Side-chain variants of a nanobody against a Brochothrix FeS cluster biogenesis protein

The target is an FeS cluster biogenesis domain-containing protein from Brochothrix. The site combines a short helix, part of a strand and neighbouring loops, offering aromatic, aliphatic and acidic side chains. All structures and outcomes described here are computed, and none has been measured in an experiment.

Target sequence: MNITMSQAVVDSLCVGATTKVITLYYTYESLNSCSCSDAGLFILSCSNAPLAPYDRPLKRSYPPVFTNVFSLTFMEEEMVLTRDSASGRLILSGQSGILSPNVKVLTHN

Starting nanobody sequence: QLQLVESGGGLVQAGGSMRLSCAASRNSKFAVAGWHRQAPGKQRELVAKILPYGIYYADSVKGRFTISRDNTKNTVYLQMNSLKVEDTAVYYCAAADVEVEREYWGQGTQVTVSS

The predicted pose of the binder on its target:
């Protein structure tokens, strides 16, 4: 699986950090009282070292991008990460279209 | 315990059609559901899946196979048209439950396409 992002996107994600690794994963977010309780979201975490247990690499990216087996279920072979200029949201797209309209960014120091 | 049960497999002649069904044993809201297949001596391959914002098809089945879902019945379907001998495989249903971060698999159903 491949993920593409421009250098401008990379710079916007981890400005001022000593980021060596990006972790991209899909997880449950507790949205109580919502009928979409089966919904989750993609999280992008920036860190200076790999995060266990995220040991699955996504190819063709720098800095390195890792994920886990569960999150691969929500991904496609060819993916692109872009920032929407109108909303400032980070969008993950694949061959079928949008995979996530709003990727949540977590920054670790 | 949640189970996925496939049905609808069997023998079909090349050029024919077949519809597979995958039913969940209880009402579960899967964020992803799909079909995989494994031919003898080959690795398991993804055929089609329903994602939160789209549908994916493998290039080998585009235009011939259609995946759909009926949320009221907790059932996922695979409509297979213009079947080829190369489509002969065991077909597996898979679905992902985000709340418990778990992927579930069915036991598989045999599809055999004869010339």
């Amino acid at each position: 699986m491949n993920i593409t992002m421009s250098q401008a996107v990379v710079d916007s994600l981890c400005v001022g950090a000593t980021t060596k690794v990006i972790t991209l994963y899909y997880t449950y977010e507790s949205l109580n009282s919502c009928s979409c309780s089966d919904a989750g979201l993609f999280i992008l975490s920036c860190s200076n070292a790999p995060l266990a247990p995220y040991d699955r690499p996504l190819k063709r990216s720098y800095p390195p991008v890792f994920t886990n087996v569960f999150s691969l279920t929500f991904m496609e072979e060819e993916m692109v990460l872009t920032r929407d200029s109108a909303s400032g949201r980070l969008i993950l797209s694949g061959q079928s279209g949008i995979l996530s309209p709003n990727v949540k960014v977590l920054t670790h120091n | 315990q949640l189970q996925l049960v496939e049905s609808g497999g069997g023998l079909v002649q090349a050029g024919g059609s077949m519809r597979l069904s995958c039913a969940a044993s209880r009402n579960s809201k899967f964020a992803v559901a799909g079909w995989h297949r494994q031919a003898p001596g080959k690795q398991r391959e993804l055929v089609a899946k329903i994602l939160p914002y789209g549908i994916y098809y493998a290039d080998s089945v585009k235009g011939r196979f259609t995946i759909s879902r009926d949320n009221t019945k907790n059932t996922v379907y695979l409509q297979m048209n213009s079947l080829k001998v190369e489509d002969t495989a065991v077909y597996y249903c898979a679905a992902a439950d985000v709340e418990v971060e778990r992927e579930y698999w069915g036991q598989g159903t045999q599809v055999t396409v004869s010339s």

Numbering is sequential along each chain and follows no antibody scheme. All edits are in the binder, whose recognition loops are CDR1, CDR2 and CDR3. Each variant is made from, and compared with, the current lead, initially the starting design.

Glu99Gly removes a CDR3 side chain that rests against target Tyr28. The edit is predicted to weaken binding and is dropped. The variant cannot be placed reliably on the target, but lost packing and a more flexible loop are plausible causes.

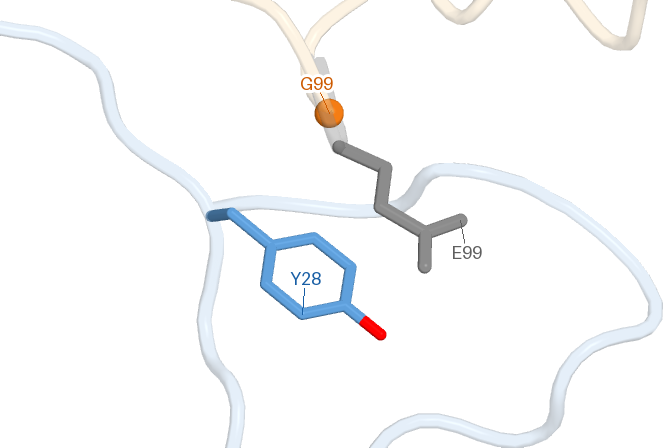
Glu99Gly beside target Tyr28, with the old side chain in gray, the new residue in orange and the target in blue. In every panel, a dashed line is a polar contact in that particular model; only those that persist from model to model count as bonds in the text.

Lys29Glu reverses the charge of a CDR1 residue lying against target Asp38. This variant is predicted to bind much more weakly, so lysine stays. Its contacts are uncertain, though repulsion between neighbouring carboxylates could explain the loss.

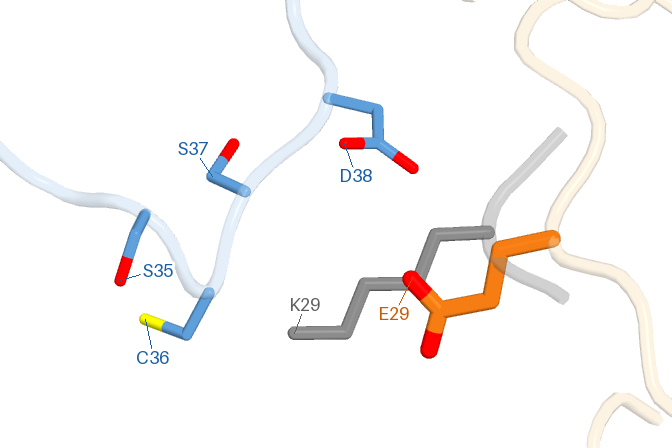
Lys29Glu with target Ser35, Cys36, Ser37 and Asp38.

Ile55Leu shifts the branch point of a CDR2 side chain that grazes target Ser96. Predicted binding is essentially unchanged, and the current lead stands. Leucine makes the same marginal contact, as suits an exchange between similar hydrophobic residues.

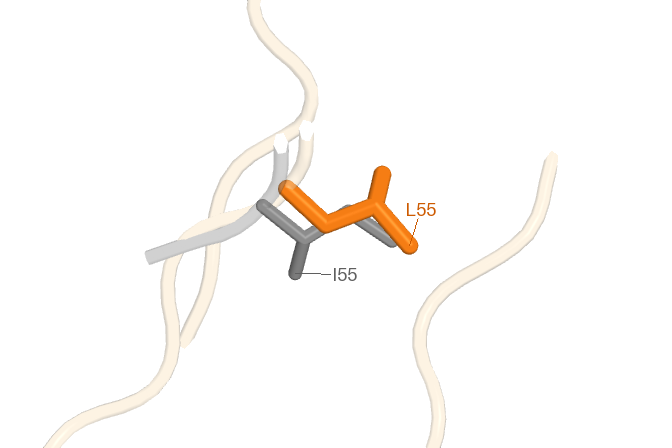
Ile55Leu, with no target residue near enough to be drawn.

Lys29His replaces the lysine beside target Asp38 with an imidazole side chain. The variant is predicted to bind about equally well and is not adopted. Histidine still meets Asp38 and is usually neutral, which suggests that a full positive charge is unnecessary here.

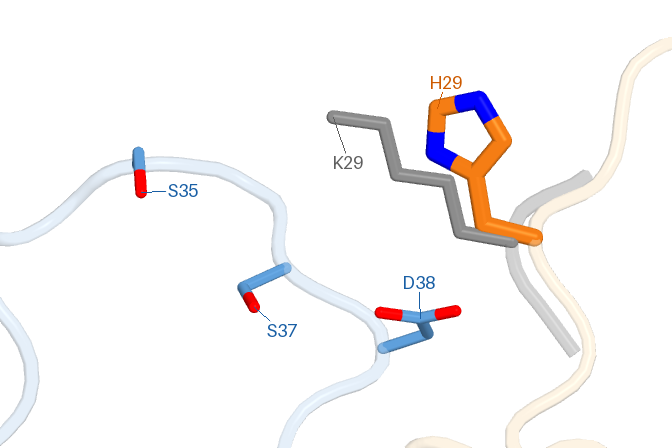
Lys29His near target Ser35, Ser37 and Asp38.

Pro52Gln+Tyr53Phe alters CDR2, where proline contacts target Phe74 and tyrosine lies against target Ser100 and Pro101. Together the edits are predicted to weaken binding greatly, and neither is kept. No dependable complex emerges. Losing proline's backbone constraint or tyrosine's hydroxyl could be responsible, but the effects cannot be separated.

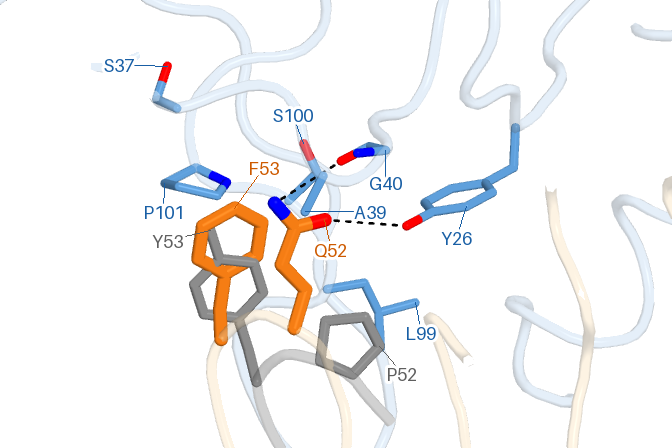
Pro52Gln+Tyr53Phe among target residues including Ala39, Ser100 and Pro101.

Val98Ala trims a CDR3 residue nestled among target Tyr26, Thr27, Tyr28, Phe70 and Phe74. Much weaker binding is predicted, and valine remains. Alanine's position is uncertain, but it is probably too small to fill this aromatic hollow.

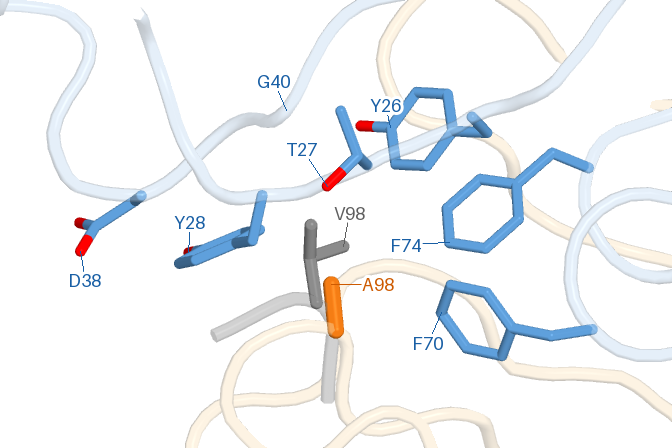
Val98Ala with target Tyr26, Thr27, Tyr28, Phe70 and Phe74.

Ala96Val+Glu101Phe enlarges two CDR3 residues. The alanine touches target Phe70 and Phe74, while the glutamate hydrogen-bonds to target Thr27 and leans on Phe70. The variant is predicted to bind far more weakly and is discarded. Without a reliable structure, crowding at position 96 and loss of the hydrogen bond both remain possible explanations.

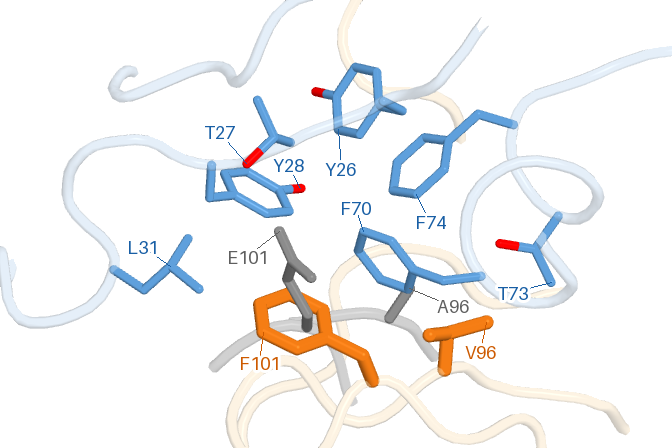
Ala96Val+Glu101Phe near target Thr27, Phe70, Thr73 and Phe74.

Ile55Ser puts a small polar residue in place of the isoleucine that brushes target Ser96. It is predicted to weaken binding and is not retained. The bound arrangement is unclear, and so slight an original contact does not explain the result. Since leucine is tolerated, hydrophobic bulk may support CDR2 itself.

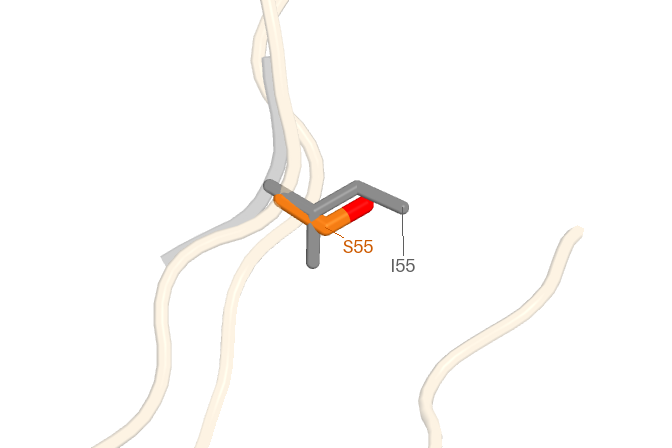
Ile55Ser laid onto the current lead's pose, with no target residue close enough to show.

Tyr53Leu exchanges the CDR2 ring against target Ser100 and Pro101 for an aliphatic side chain. The variant is predicted to bind more tightly and becomes the current lead. Leucine keeps the Pro101 contact and reaches target Ile98, probably a better match for this nonpolar patch. Elsewhere, binder Tyr56 gains contact with target Gln95, and binder Val98 loses contact with target Thr27.

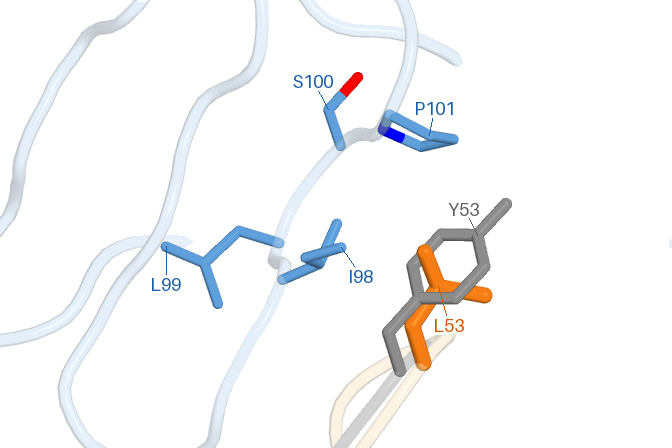
Tyr53Leu with target Ile98, Leu99, Ser100 and Pro101.

Glu103Ile replaces a CDR3 glutamate that hydrogen-bonds to target Thr73. The edit is predicted to strengthen binding and is carried forward. Isoleucine settles against Val69 and Phe70 on the target helix, and covering these hydrophobic residues appears to outweigh the lost hydrogen bond. The gain comes even though binder Lys29 loses its packing and salt bridge with target Asp38.

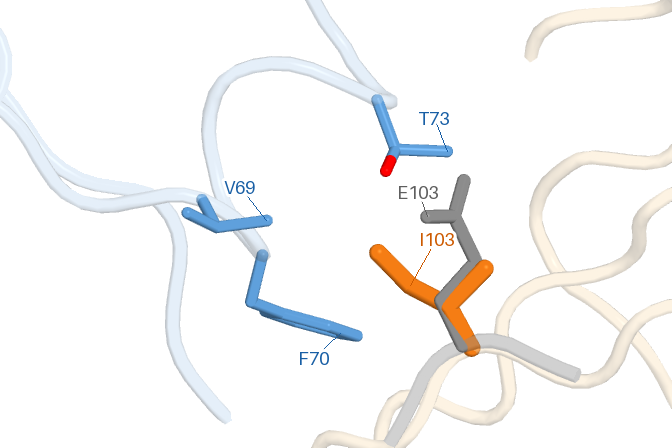
Glu103Ile beside target Val69, Phe70 and Thr73.

Leu53Tyr+Glu99Arg restores tyrosine where leucine touches target Ile98 and reverses the charge of the residue against target Tyr28. Predicted binding stays about level, leaving the current lead in place. Tyr53 returns to target Ser100 and Pro101, and binder Val98 regains target Thr27. Arg99 lies against and hydrogen-bonds to Tyr28, and forms a salt bridge with target Asp38. These interactions may offset the loss of leucine, although arginine is not tested alone.

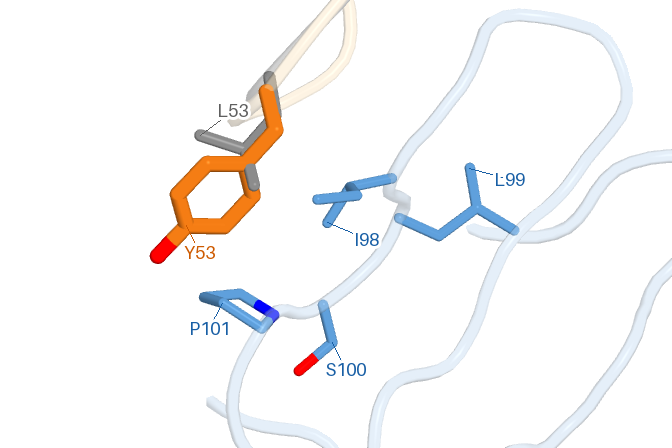
The Leu53Tyr edit with target Ile98, Leu99, Ser100 and Pro101.

Val32His introduces a polar ring in CDR1, where valine sits against target Thr73 and Phe74. This is predicted to weaken binding sharply, so valine is kept. The variant has no well-defined placement; histidine is probably too bulky or too polar for this close approach to the helix.

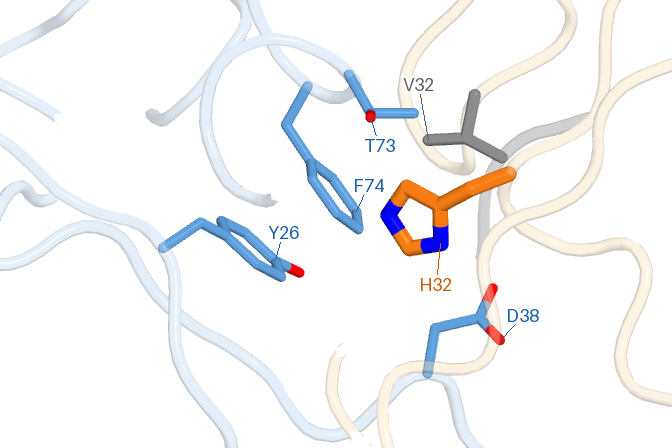
Val32His laid onto the current lead's pose, with target Tyr26, Asp38, Thr73 and Phe74.

Lys29Asp+Leu51Phe changes a lysine that now only skims target Ser35 and Cys36, and a CDR2 leucine touching target Phe74 and Glu76. Far weaker binding is predicted, and both edits are dropped. The new contacts cannot be assigned. An acid at position 29 may be disfavored, as with Lys29Glu, but phenylalanine could also crowd Phe74.

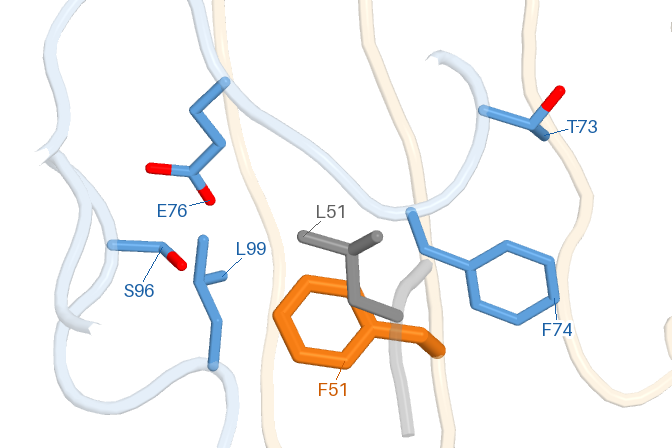
The Leu51Phe edit laid onto the current lead's pose, near target Thr73, Phe74 and Glu76.

Ala31Gly+Ala33Met changes two CDR1 alanines, the first touching target Phe74 and the second lacking any consistent target contact. The pair is predicted to strengthen binding and joins the current lead. Gly31 only grazes target Asp38 and Phe74, Met33 makes no lasting target contact, and binder Lys29 now reaches target Tyr28. Contacts at the edited positions do not explain the gain. The loop may be reshaped, and neither edit can be credited alone.

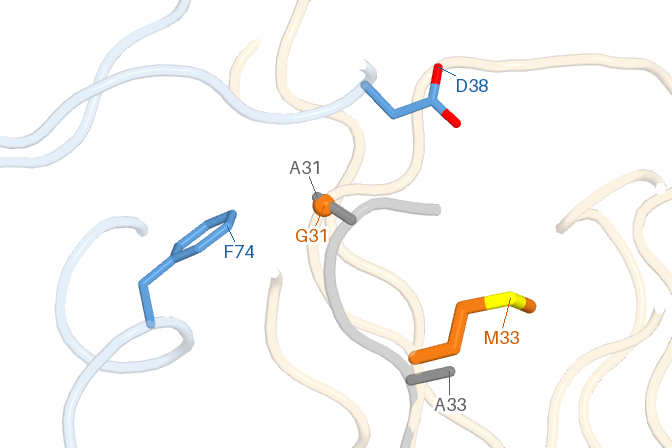
Ala31Gly+Ala33Met with target Asp38 and Phe74.

Leu51Thr+Ile103Leu alters the leucine against target Phe74 and the isoleucine against target Val69 and Phe70. The variant is predicted to bind much more weakly and is set aside. Its structure is uncertain. The smaller, polar threonine may cover Phe74 poorly, or leucine's different branching may spoil the fit to the helix.

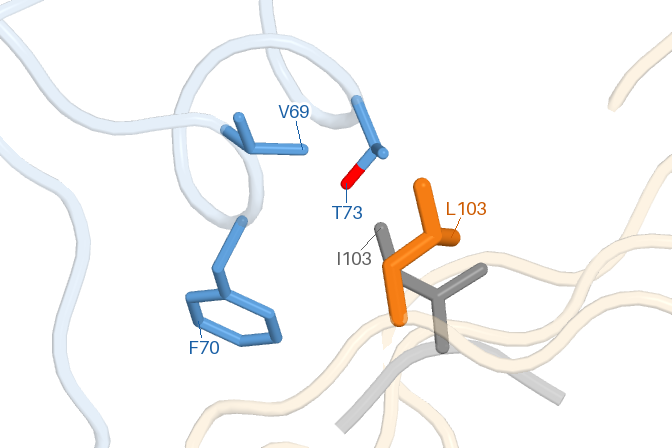
The Ile103Leu edit beside target Val69, Phe70 and Thr73.

Ile103Tyr places a large aromatic residue where isoleucine meets target Val69 and Phe70. It is predicted to weaken binding severely, and isoleucine stays. No trustworthy placement results, but this patch seems to suit a compact branched side chain better than a long ring with a polar tip.

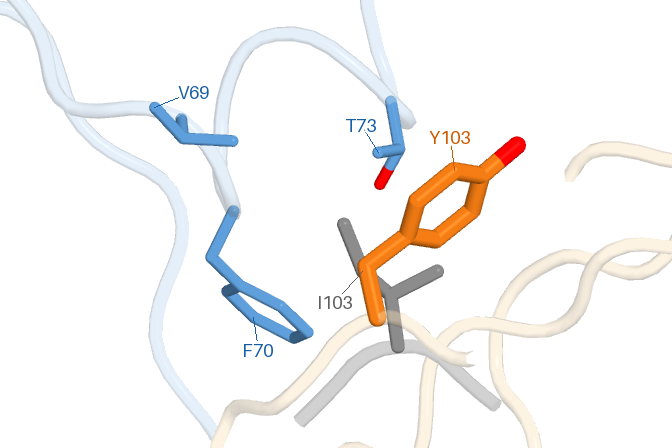
Ile103Tyr beside target Val69, Phe70 and Thr73.

Gly54Ala adds a methyl group at a CDR2 position with no regular target contact. Predicted binding is about the same, and the edit is not kept. Alanine reaches target Ser96, but this small contact apparently adds little.

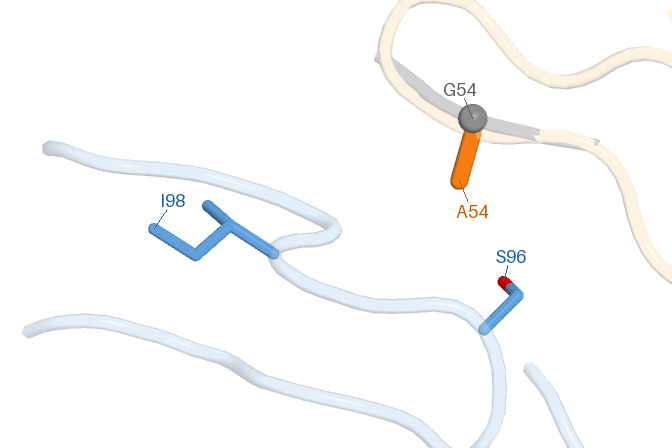
Gly54Ala near target Ser96 and Ile98.

The best design overall is Ala31Gly+Ala33Met+Tyr53Leu+Glu103Ile. It is predicted to bind far more tightly than the starting design, and its interface is modelled with moderate confidence.

Final nanobody sequence: QLQLVESGGGLVQAGGSMRLSCAASRNSKFGVMGWHRQAPGKQRELVAKILPLGIYYADSVKGRFTISRDNTKNTVYLQMNSLKVEDTAVYYCAAADVEVERIYWGQGTQVTVSS

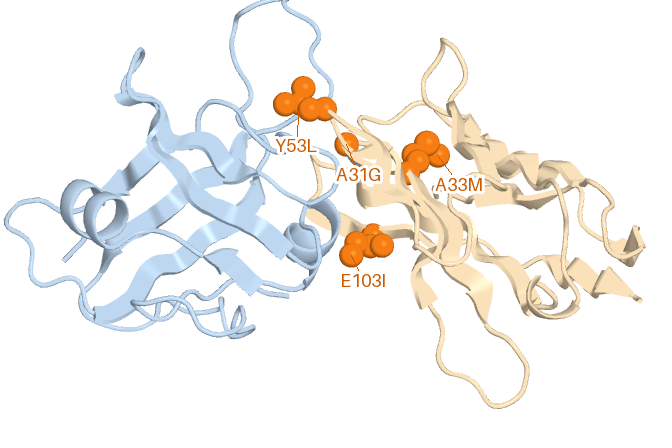
The whole final complex, with the target in pale blue, the binder in pale orange and side chains that differ from the start as orange spheres.

The predictions favor a binder that covers the target's helix and adjacent aromatic residues with closely fitted nonpolar side chains. Binder Val32, Leu51, Pro52, Ala96 and Val98 surround target Phe74, with Val98 also reaching target Tyr26 and Tyr28. Branched aliphatic residues extend this surface: binder Ile103 against target Val69 and Phe70, and binder Leu53 against target Ile98 and Pro101. Within the binder, Gly31 and Met33 are favored as a pair, and position 55 accepts isoleucine or leucine.

Polar contacts border this core in the model. Binder Lys49 hydrogen-bonds to the backbone of target Thr73 and Met75, binder Glu101 hydrogen-bonds to target Thr27, and binder framework Lys73 forms a salt bridge with target Asp38, although no variant isolates their contributions. The predictions argue against an acid at binder position 29, histidine at 32, serine at 55, alanine at 98, glycine at 99 and tyrosine at 103. In the core, they favor matching side-chain size and shape over simply adding bulk.